Scientist: The surface this nanobody covers is mostly strands, with a few loop residues and two aromatic side chains from a helix. It belongs to an archaeal DUF424 family protein.

The target sequence is: MYVKIHPSGEKEVVAICDEVLIGKKLTQGELELNISESFYKGDKKSVEEVKEIMLASKNLNLVGEETIALAINLKILDKENIIEVCGVEHAQLFSN

The starting nanobody is: EVQLVESGGGLVQPGGSLRLSCAASGFLDPDSYLSWVRQAPGKGLEWVSYIDQFAILINYADSVKGRFTISRDNSKNTLYLQMNSLRAEDTASYYCARGHQGDTDIDVWGQGTLVTVSS

This is the structural model for those sequences.
Amino acid sequence: MYVKIHPSGEKEVVAICDEVLIGKKLTQGELELNISESFYKGDKKSVEEVKEIMLASKNLNLVGEETIALAINLKILDKENIIEVCGVEHAQLFSN
Amino acid sequence: EVQLVESGGGLVQPGGSLRLSCAASGFLDPDSYLSWVRQAPGKGLEWVSYIDQFAILINYADSVKGRFTISRDNSKNTLYLQMNSLRAEDTASYYCARGHQGDTDIDVWGQGTLVTVSS
Repeated sequence: MYVKIHPSGEKEVVAICDEVLIGKKLTQGELELNISESFYKGDKKSVEEVKEIMLASKNLNLVGEETIALAINLKILDKENIIEVCGVEHAQLFSN
Repeated sequence: EVQLVESGGGLVQPGGSLRLSCAASGFLDPDSYLSWVRQAPGKGLEWVSYIDQFAILINYADSVKGRFTISRDNSKNTLYLQMNSLRAEDTASYYCARGHQGDTDIDVWGQGTLVTVSS
């Protein structure tokens, strides 16, 4: 999984993405999901590293089946907060 | 404090194009989104398009999908609406608006820019 950390003022957003999805631009109905390299293509991390990052992070931006399944398994993400565009799952978590 | 200022409105013939801009000042939180909302003369507000802070998730009203493109340039803190294949029913004041994910309320509005589509 790719992990990239984005500063946003005094806060940060951690972008986590399944590797195979990088660069895809998906459109279904009214929704467009842009899986841009500039936002998602960070460092490759192991599943264990990603678990630690997810649990330590307040603001998460998640794309892909593997990434979403991990967040659900850690119980930091409810299934009802997941959107799907062309079979690709996406969720955003904010802890403010 | 966040302020939004629209520009780029004007008179255009049917089938024509316009590009609206919305200059944002101040800091936008990670959960912020920006929208274009329009109001035709004598009508209520109609949501047009939505873009999150990082341009990852984008949404369009059915009435404009395929004709309008929302985008943003975070280095300039500016939101854009490219409007193509304009129709008379697109005549409206167009507003830039800021909200937060998970909340239906808009907490910052621009002053609007008028678009008139007429032959």

How do the two meet?

Colleague: Largely through the binder's CDR2. Numbering sequentially along each chain, binder Ile56, Ile58 and Tyr60 form backbone hydrogen bonds with target Asn34, Glu32 and Glu30, while binder Phe54 rests against target Val13 and Phe39. CDR1 and CDR3 add contacts, both reaching target Phe94. All structures and outcomes here are computed predictions, and real binding may differ.

Scientist: What does Asp103→Ser do in the binder's CDR3?

Colleague: It is predicted to be neutral. Neither aspartate nor serine keeps a steady hold on the target, so the charge there seems to matter little. The starting design remains the incumbent, the best so far, on which each mutant is built.

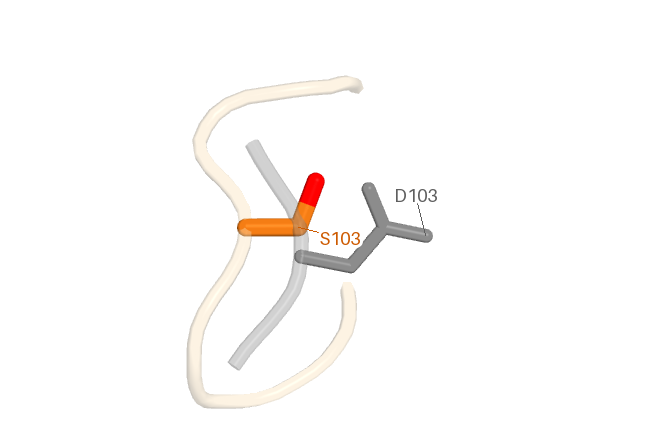
Asp103→Ser, with the old side chain gray and the new one orange; target residues, blue in close-ups, are too distant to appear here. Dashes in these pictures mark polar contacts in a single prediction; some don't hold up in repeat predictions, and the text doesn't count them.

Scientist: And Asp52→Phe, in CDR2?

Colleague: Predicted binding is weaker. The aspartate hydrogen-bonds to target Gln92, and with phenylalanine the model cannot place the binder reliably. A bulky ring that cannot form that bond is probably a poor substitute, and Asp52 stays.

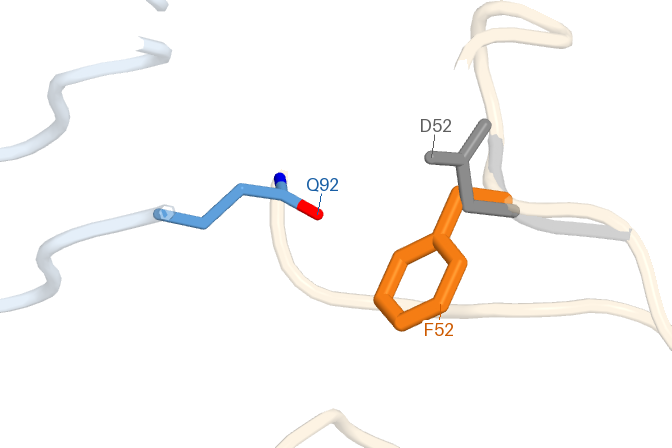
Asp52→Phe beside target Gln92.

Scientist: What about Leu57→Phe together with Ile58→Phe?

Colleague: The pair is disfavored by the calculation and is dropped. In CDR2, Leu57 lies against target Ile83, while Ile58 touches target Glu32 and pairs with its backbone. The mutant has no dependable docked position. Two rings may crowd this stretch, but neither can be blamed individually.

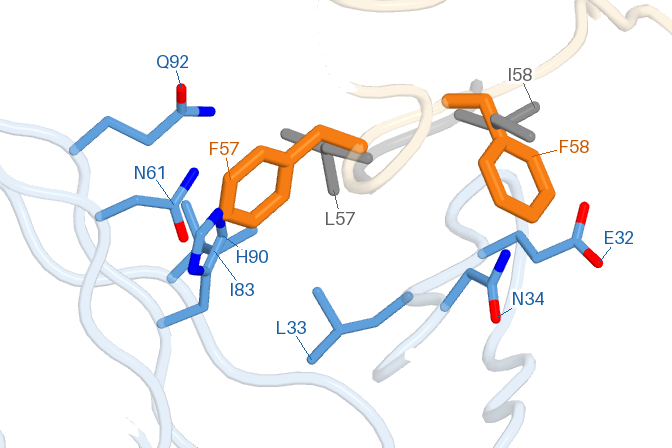
Leu57→Phe and Ile58→Phe laid onto the earlier design's pose, near target Glu32, Leu33, Ile83 and His90.

Scientist: How does Ile58→Pro fare?

Colleague: It comes out behind in the prediction, with the binder's placement uncertain. Proline has no amide hydrogen and restricts the backbone, so it plausibly disrupts the pairing with target Glu32. The incumbent keeps isoleucine.

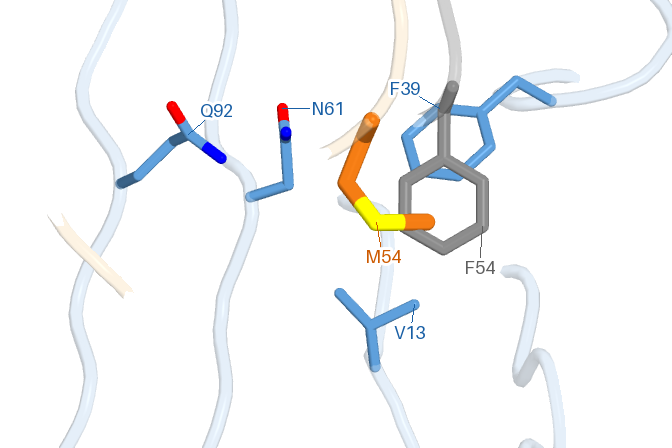
Phe54→Met near target Val13, Phe39, Asn61 and Gln92.

Scientist: And Phe54→Met, which precedes Ile58→Pro and starts from the same incumbent?

Colleague: That mutant is also less likely to bind, by the model. The CDR2 phenylalanine sits against target Val13 and Phe39, and methionine leaves no well-defined complex. Its flexible chain may fill that space less well than a flat ring. Neither it nor Ile58→Pro is kept.

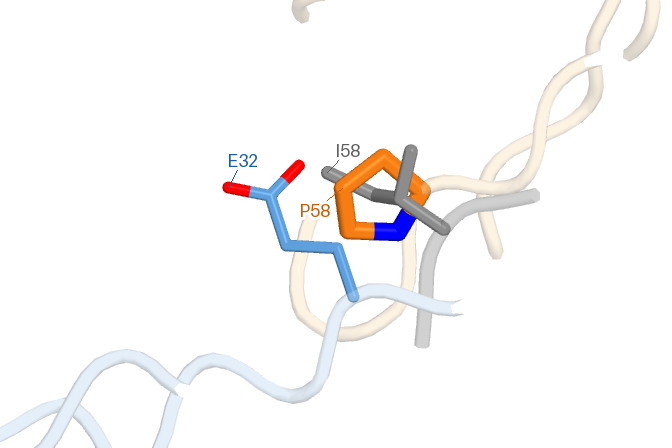
Ile58→Pro laid onto the earlier design's pose, beside target Glu32.

Scientist: What happens with Gln101→Val in CDR3?

Colleague: Predicted binding is stronger, and this mutant becomes the incumbent. Both side chains lean on target Phe94, so the partner is unchanged. The likely difference is chemical: a compact hydrocarbon suits that aromatic surface better than a flexible side chain ending in a polar amide.

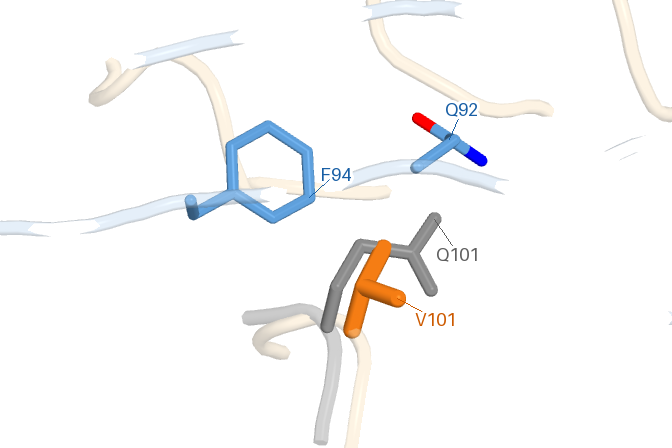
Gln101→Val with target Gln92 and Phe94.

Scientist: And Ile56→Val combined with Thr104→Ser?

Colleague: The combination is favored by the calculation, and both mutations carry forward. Valine, one carbon smaller, keeps isoleucine's backbone bond to target Asn34 and its contact with target Phe39 and Tyr40. Binder position 104, in CDR3, has no lasting contact before or after. These unchanged contacts don't explain the gain, and neither mutation can take the credit alone.

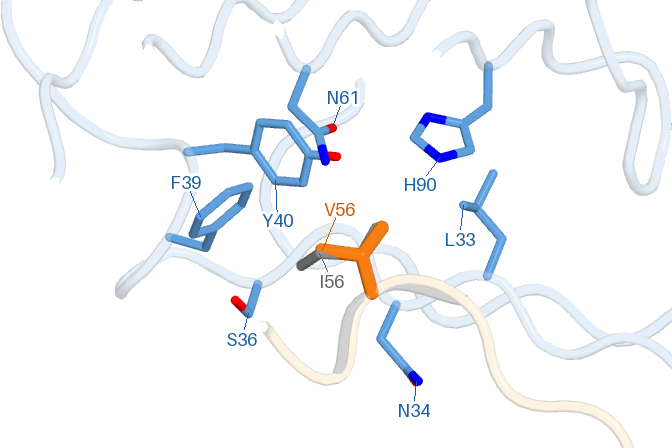
Ile56→Val among target residues including Asn34, Phe39 and Tyr40.

Scientist: What does Gln53→His do?

Colleague: It is predicted to be beneficial and joins the incumbent. By this stage the CDR2 glutamine only grazes target Ser8, as does histidine. Elsewhere, binder Asp52 regains the hydrogen bond to target Gln92 seen in the starting design, while binder Pro30 loses contact with target Lys11 and Phe94. The benefit may be indirect, through a small change in how the loops sit.

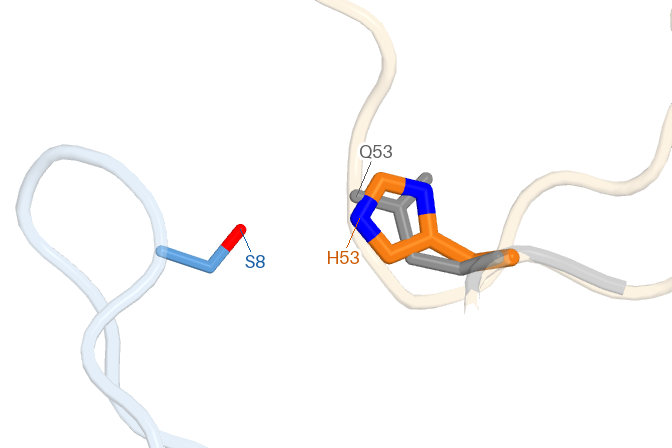
Gln53→His next to target Ser8.

Scientist: How about Leu57→Lys?

Colleague: Predicted binding is much weaker. Leucine offers a nonpolar partner to target Ile83, whereas the lysine mutant finds no convincing position on the target. Holding a charge against that hydrophobic side chain, partly away from water, is probably costly. Leu57 stays.

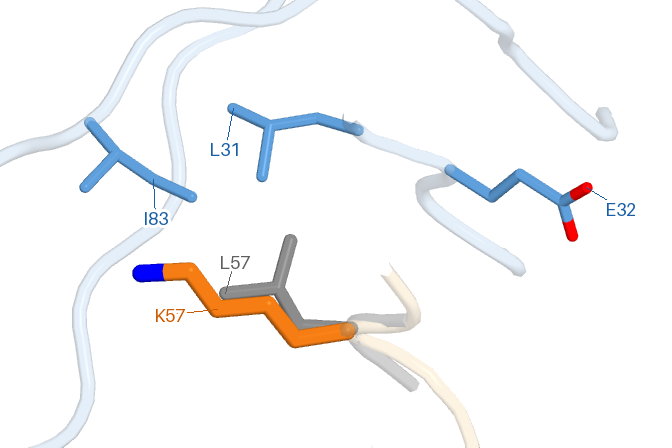
Leu57→Lys laid onto the earlier design's pose, with target Leu31, Glu32 and Ile83.

Scientist: What comes of His53→Met with Leu57→Ile?

Colleague: This mutant falls far behind in the prediction and is set aside. Methionine skims target Ser8 just as histidine does. Isoleucine keeps target Ile83 and adds target Leu33 and His90. Binder Val56 also reaches target His90, and binder Pro30 trades target Ser8 for Phe94. The contacts don't account for the drop, nor can it be assigned to one mutation. Touching more residues need not improve a design.

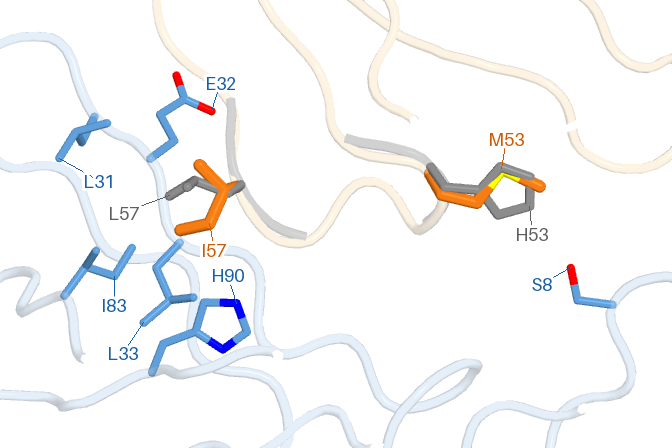
His53→Met and Leu57→Ile, with target residues including Ser8, Leu33, Ile83 and His90.

Scientist: And Val56→His?

Colleague: The calculation strongly disfavors it, so valine remains. Val56 pairs with the backbone of target Asn34 while its side chain nestles against target Phe39 and Tyr40. With histidine, no trustworthy arrangement emerges. Since isoleucine and valine both fit, the site seems to suit a branched aliphatic group better than a larger, polar ring.

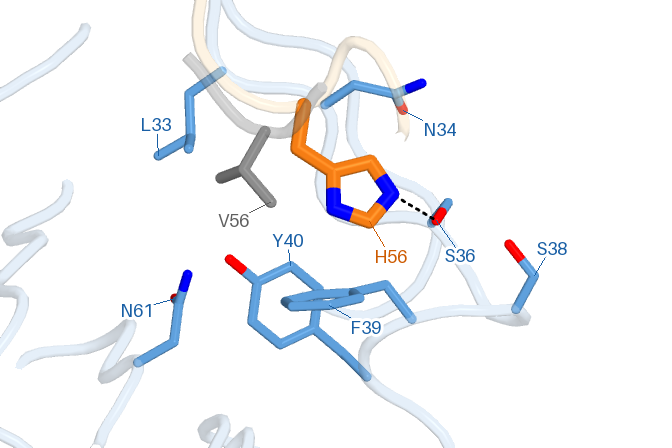
Val56→His among target residues including Leu33, Asn34, Phe39 and Tyr40.

Scientist: What is the effect of Val101→Asn?

Colleague: It is predicted to be deleterious and is not kept. Valine rests on target Phe94, but asparagine hardly reaches it. Both amides, glutamine and asparagine, trail valine here, which supports the idea that this ring prefers a nonpolar neighbor.

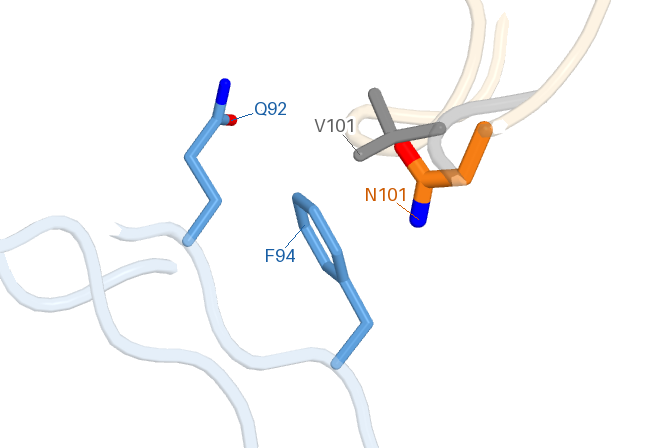
Val101→Asn with target Gln92 and Phe94.

Scientist: What about Ala55→Pro in CDR2?

Colleague: By the model, that mutant is far less likely to bind. In the incumbent, the alanine's backbone hydrogen-bonds to target Asn34, whereas proline makes no stable contact. Binder Phe54 picks up target Phe94, but binder Phe27 leaves target Ser8, binder Ile58 stops resting on target Glu32, and binder Lys65 loses its bond to the backbone of target Gly29. Proline probably distorts the loop and shifts the wider interface. Ala55 is retained.

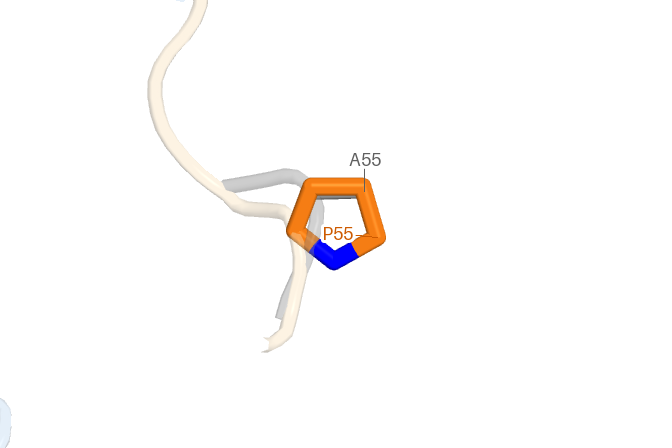
Ala55→Pro, with no target residue near enough to be drawn.

Scientist: How does Phe27→Arg in CDR1 compare?

Colleague: It comes out about level in the prediction, leaving the incumbent unchanged. Phenylalanine lies against target Ser8 and Gly9. Arginine only brushes those two and target Glu10, while binder Pro30 gains contact with target Lys11. The ring appears dispensable, and bringing a positive charge near that glutamate offers no evident advantage.

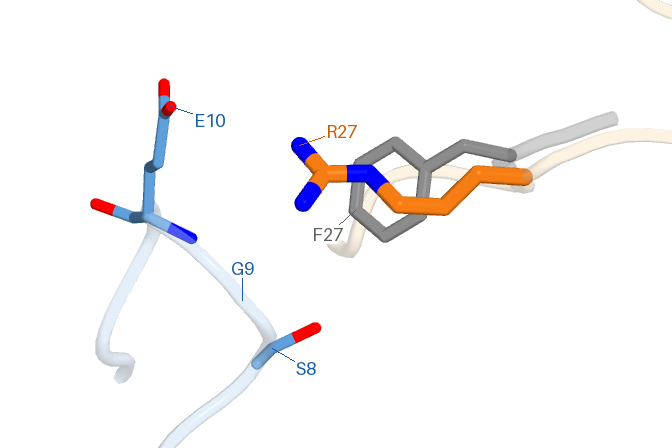
Phe27→Arg beside target Ser8, Gly9 and Glu10.

Scientist: And Phe54→Leu?

Colleague: Predicted binding is far weaker, and the mutation is rejected. Where phenylalanine covers target Val13 and Phe39, leucine leaves the model unsure how the proteins meet. Leucine is thoroughly hydrophobic, so that property alone seems insufficient.

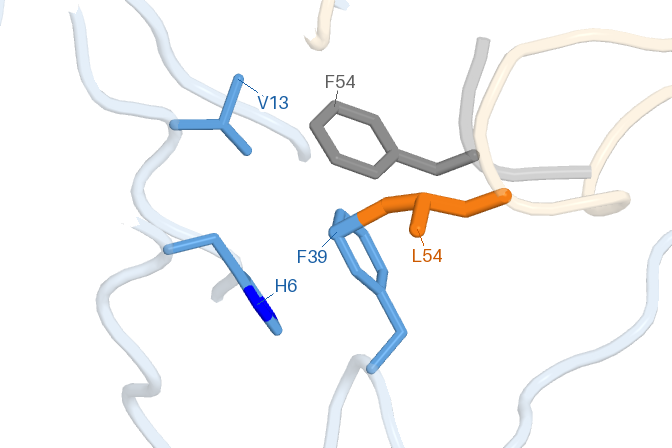
Phe54→Leu with target His6, Val13 and Phe39.

Scientist: What does Phe54→Val give?

Colleague: It is predicted to be strongly deleterious, again without a reliable complex, so Phe54 stays. Valine is probably too short to span target Val13 and Phe39. With methionine, leucine and valine all behind, the reasonable inference is that this patch needs the size and flat shape of the aromatic ring.

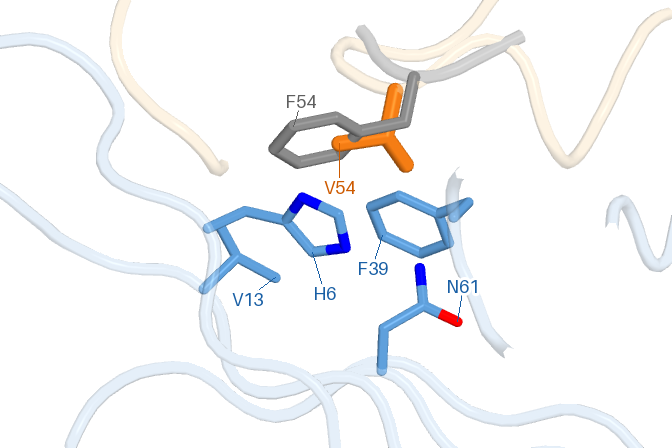
Phe54→Val with target His6, Val13, Phe39 and Asn61.

Scientist: What about Asn59→Trp in CDR2?

Colleague: It comes out far ahead in the prediction and becomes the incumbent. Tryptophan contacts target Glu30 and Leu31, as asparagine does. In addition, binder Leu57 now meets target Leu31, and binder Pro30 meets target Lys11. The broad indole plausibly covers more of the target's leucine and the nonpolar part of its glutamate, building a hydrophobic cluster beside the paired backbones.

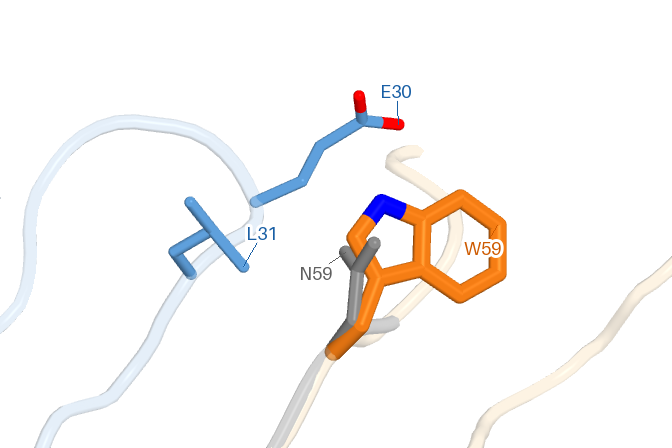
Asn59→Trp against target Glu30 and Leu31.

Scientist: Which design is best overall?

Colleague: The one carrying Gln53→His, Ile56→Val, Asn59→Trp, Gln101→Val and Thr104→Ser. Its predicted binding is much stronger than the starting design's, and its interface is modelled with confidence.

Its sequence is: EVQLVESGGGLVQPGGSLRLSCAASGFLDPDSYLSWVRQAPGKGLEWVSYIDHFAVLIWYADSVKGRFTISRDNSKNTLYLQMNSLRAEDTASYYCARGHVGDSDIDVWGQGTLVTVSS

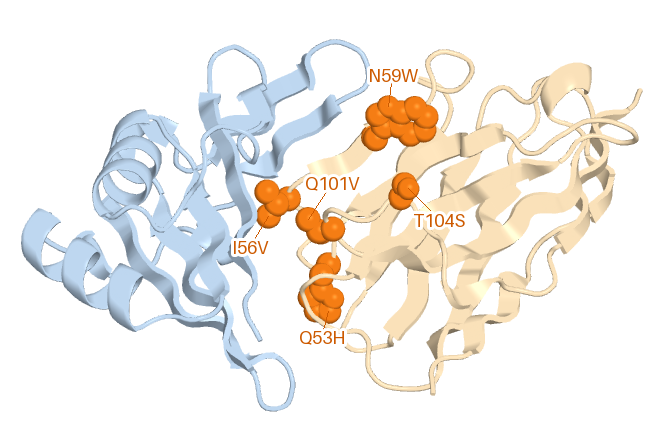
The whole final complex, with the target pale blue, the binder pale orange and the side chains that differ from the start as orange spheres.

Scientist: So what does this target want from a binder?

Colleague: The predictions favor backbone pairing from binder positions 56, 58 and 60 to target Asn34, Glu32 and Glu30, flanked by well-fitted nonpolar side chains. On the binder, that means phenylalanine at 54 for target Val13 and Phe39, a small branched residue at 56 for target Phe39 and Tyr40, leucine at 57 for target Leu31 and Ile83, and tryptophan at 59 over target Glu30 and Leu31. They also favor valine at 101 against target Phe94, and aspartate at 52 as a hydrogen-bond partner for target Gln92. Histidine at 53 is preferred to glutamine despite little direct contact, while binder positions 27 and 103 tolerate the substitutions tried.

The model argues against proline at binder positions 55 and 58, nonaromatic replacements at 54, phenylalanine at 52, and polar or charged side chains at 56, 57 and 101.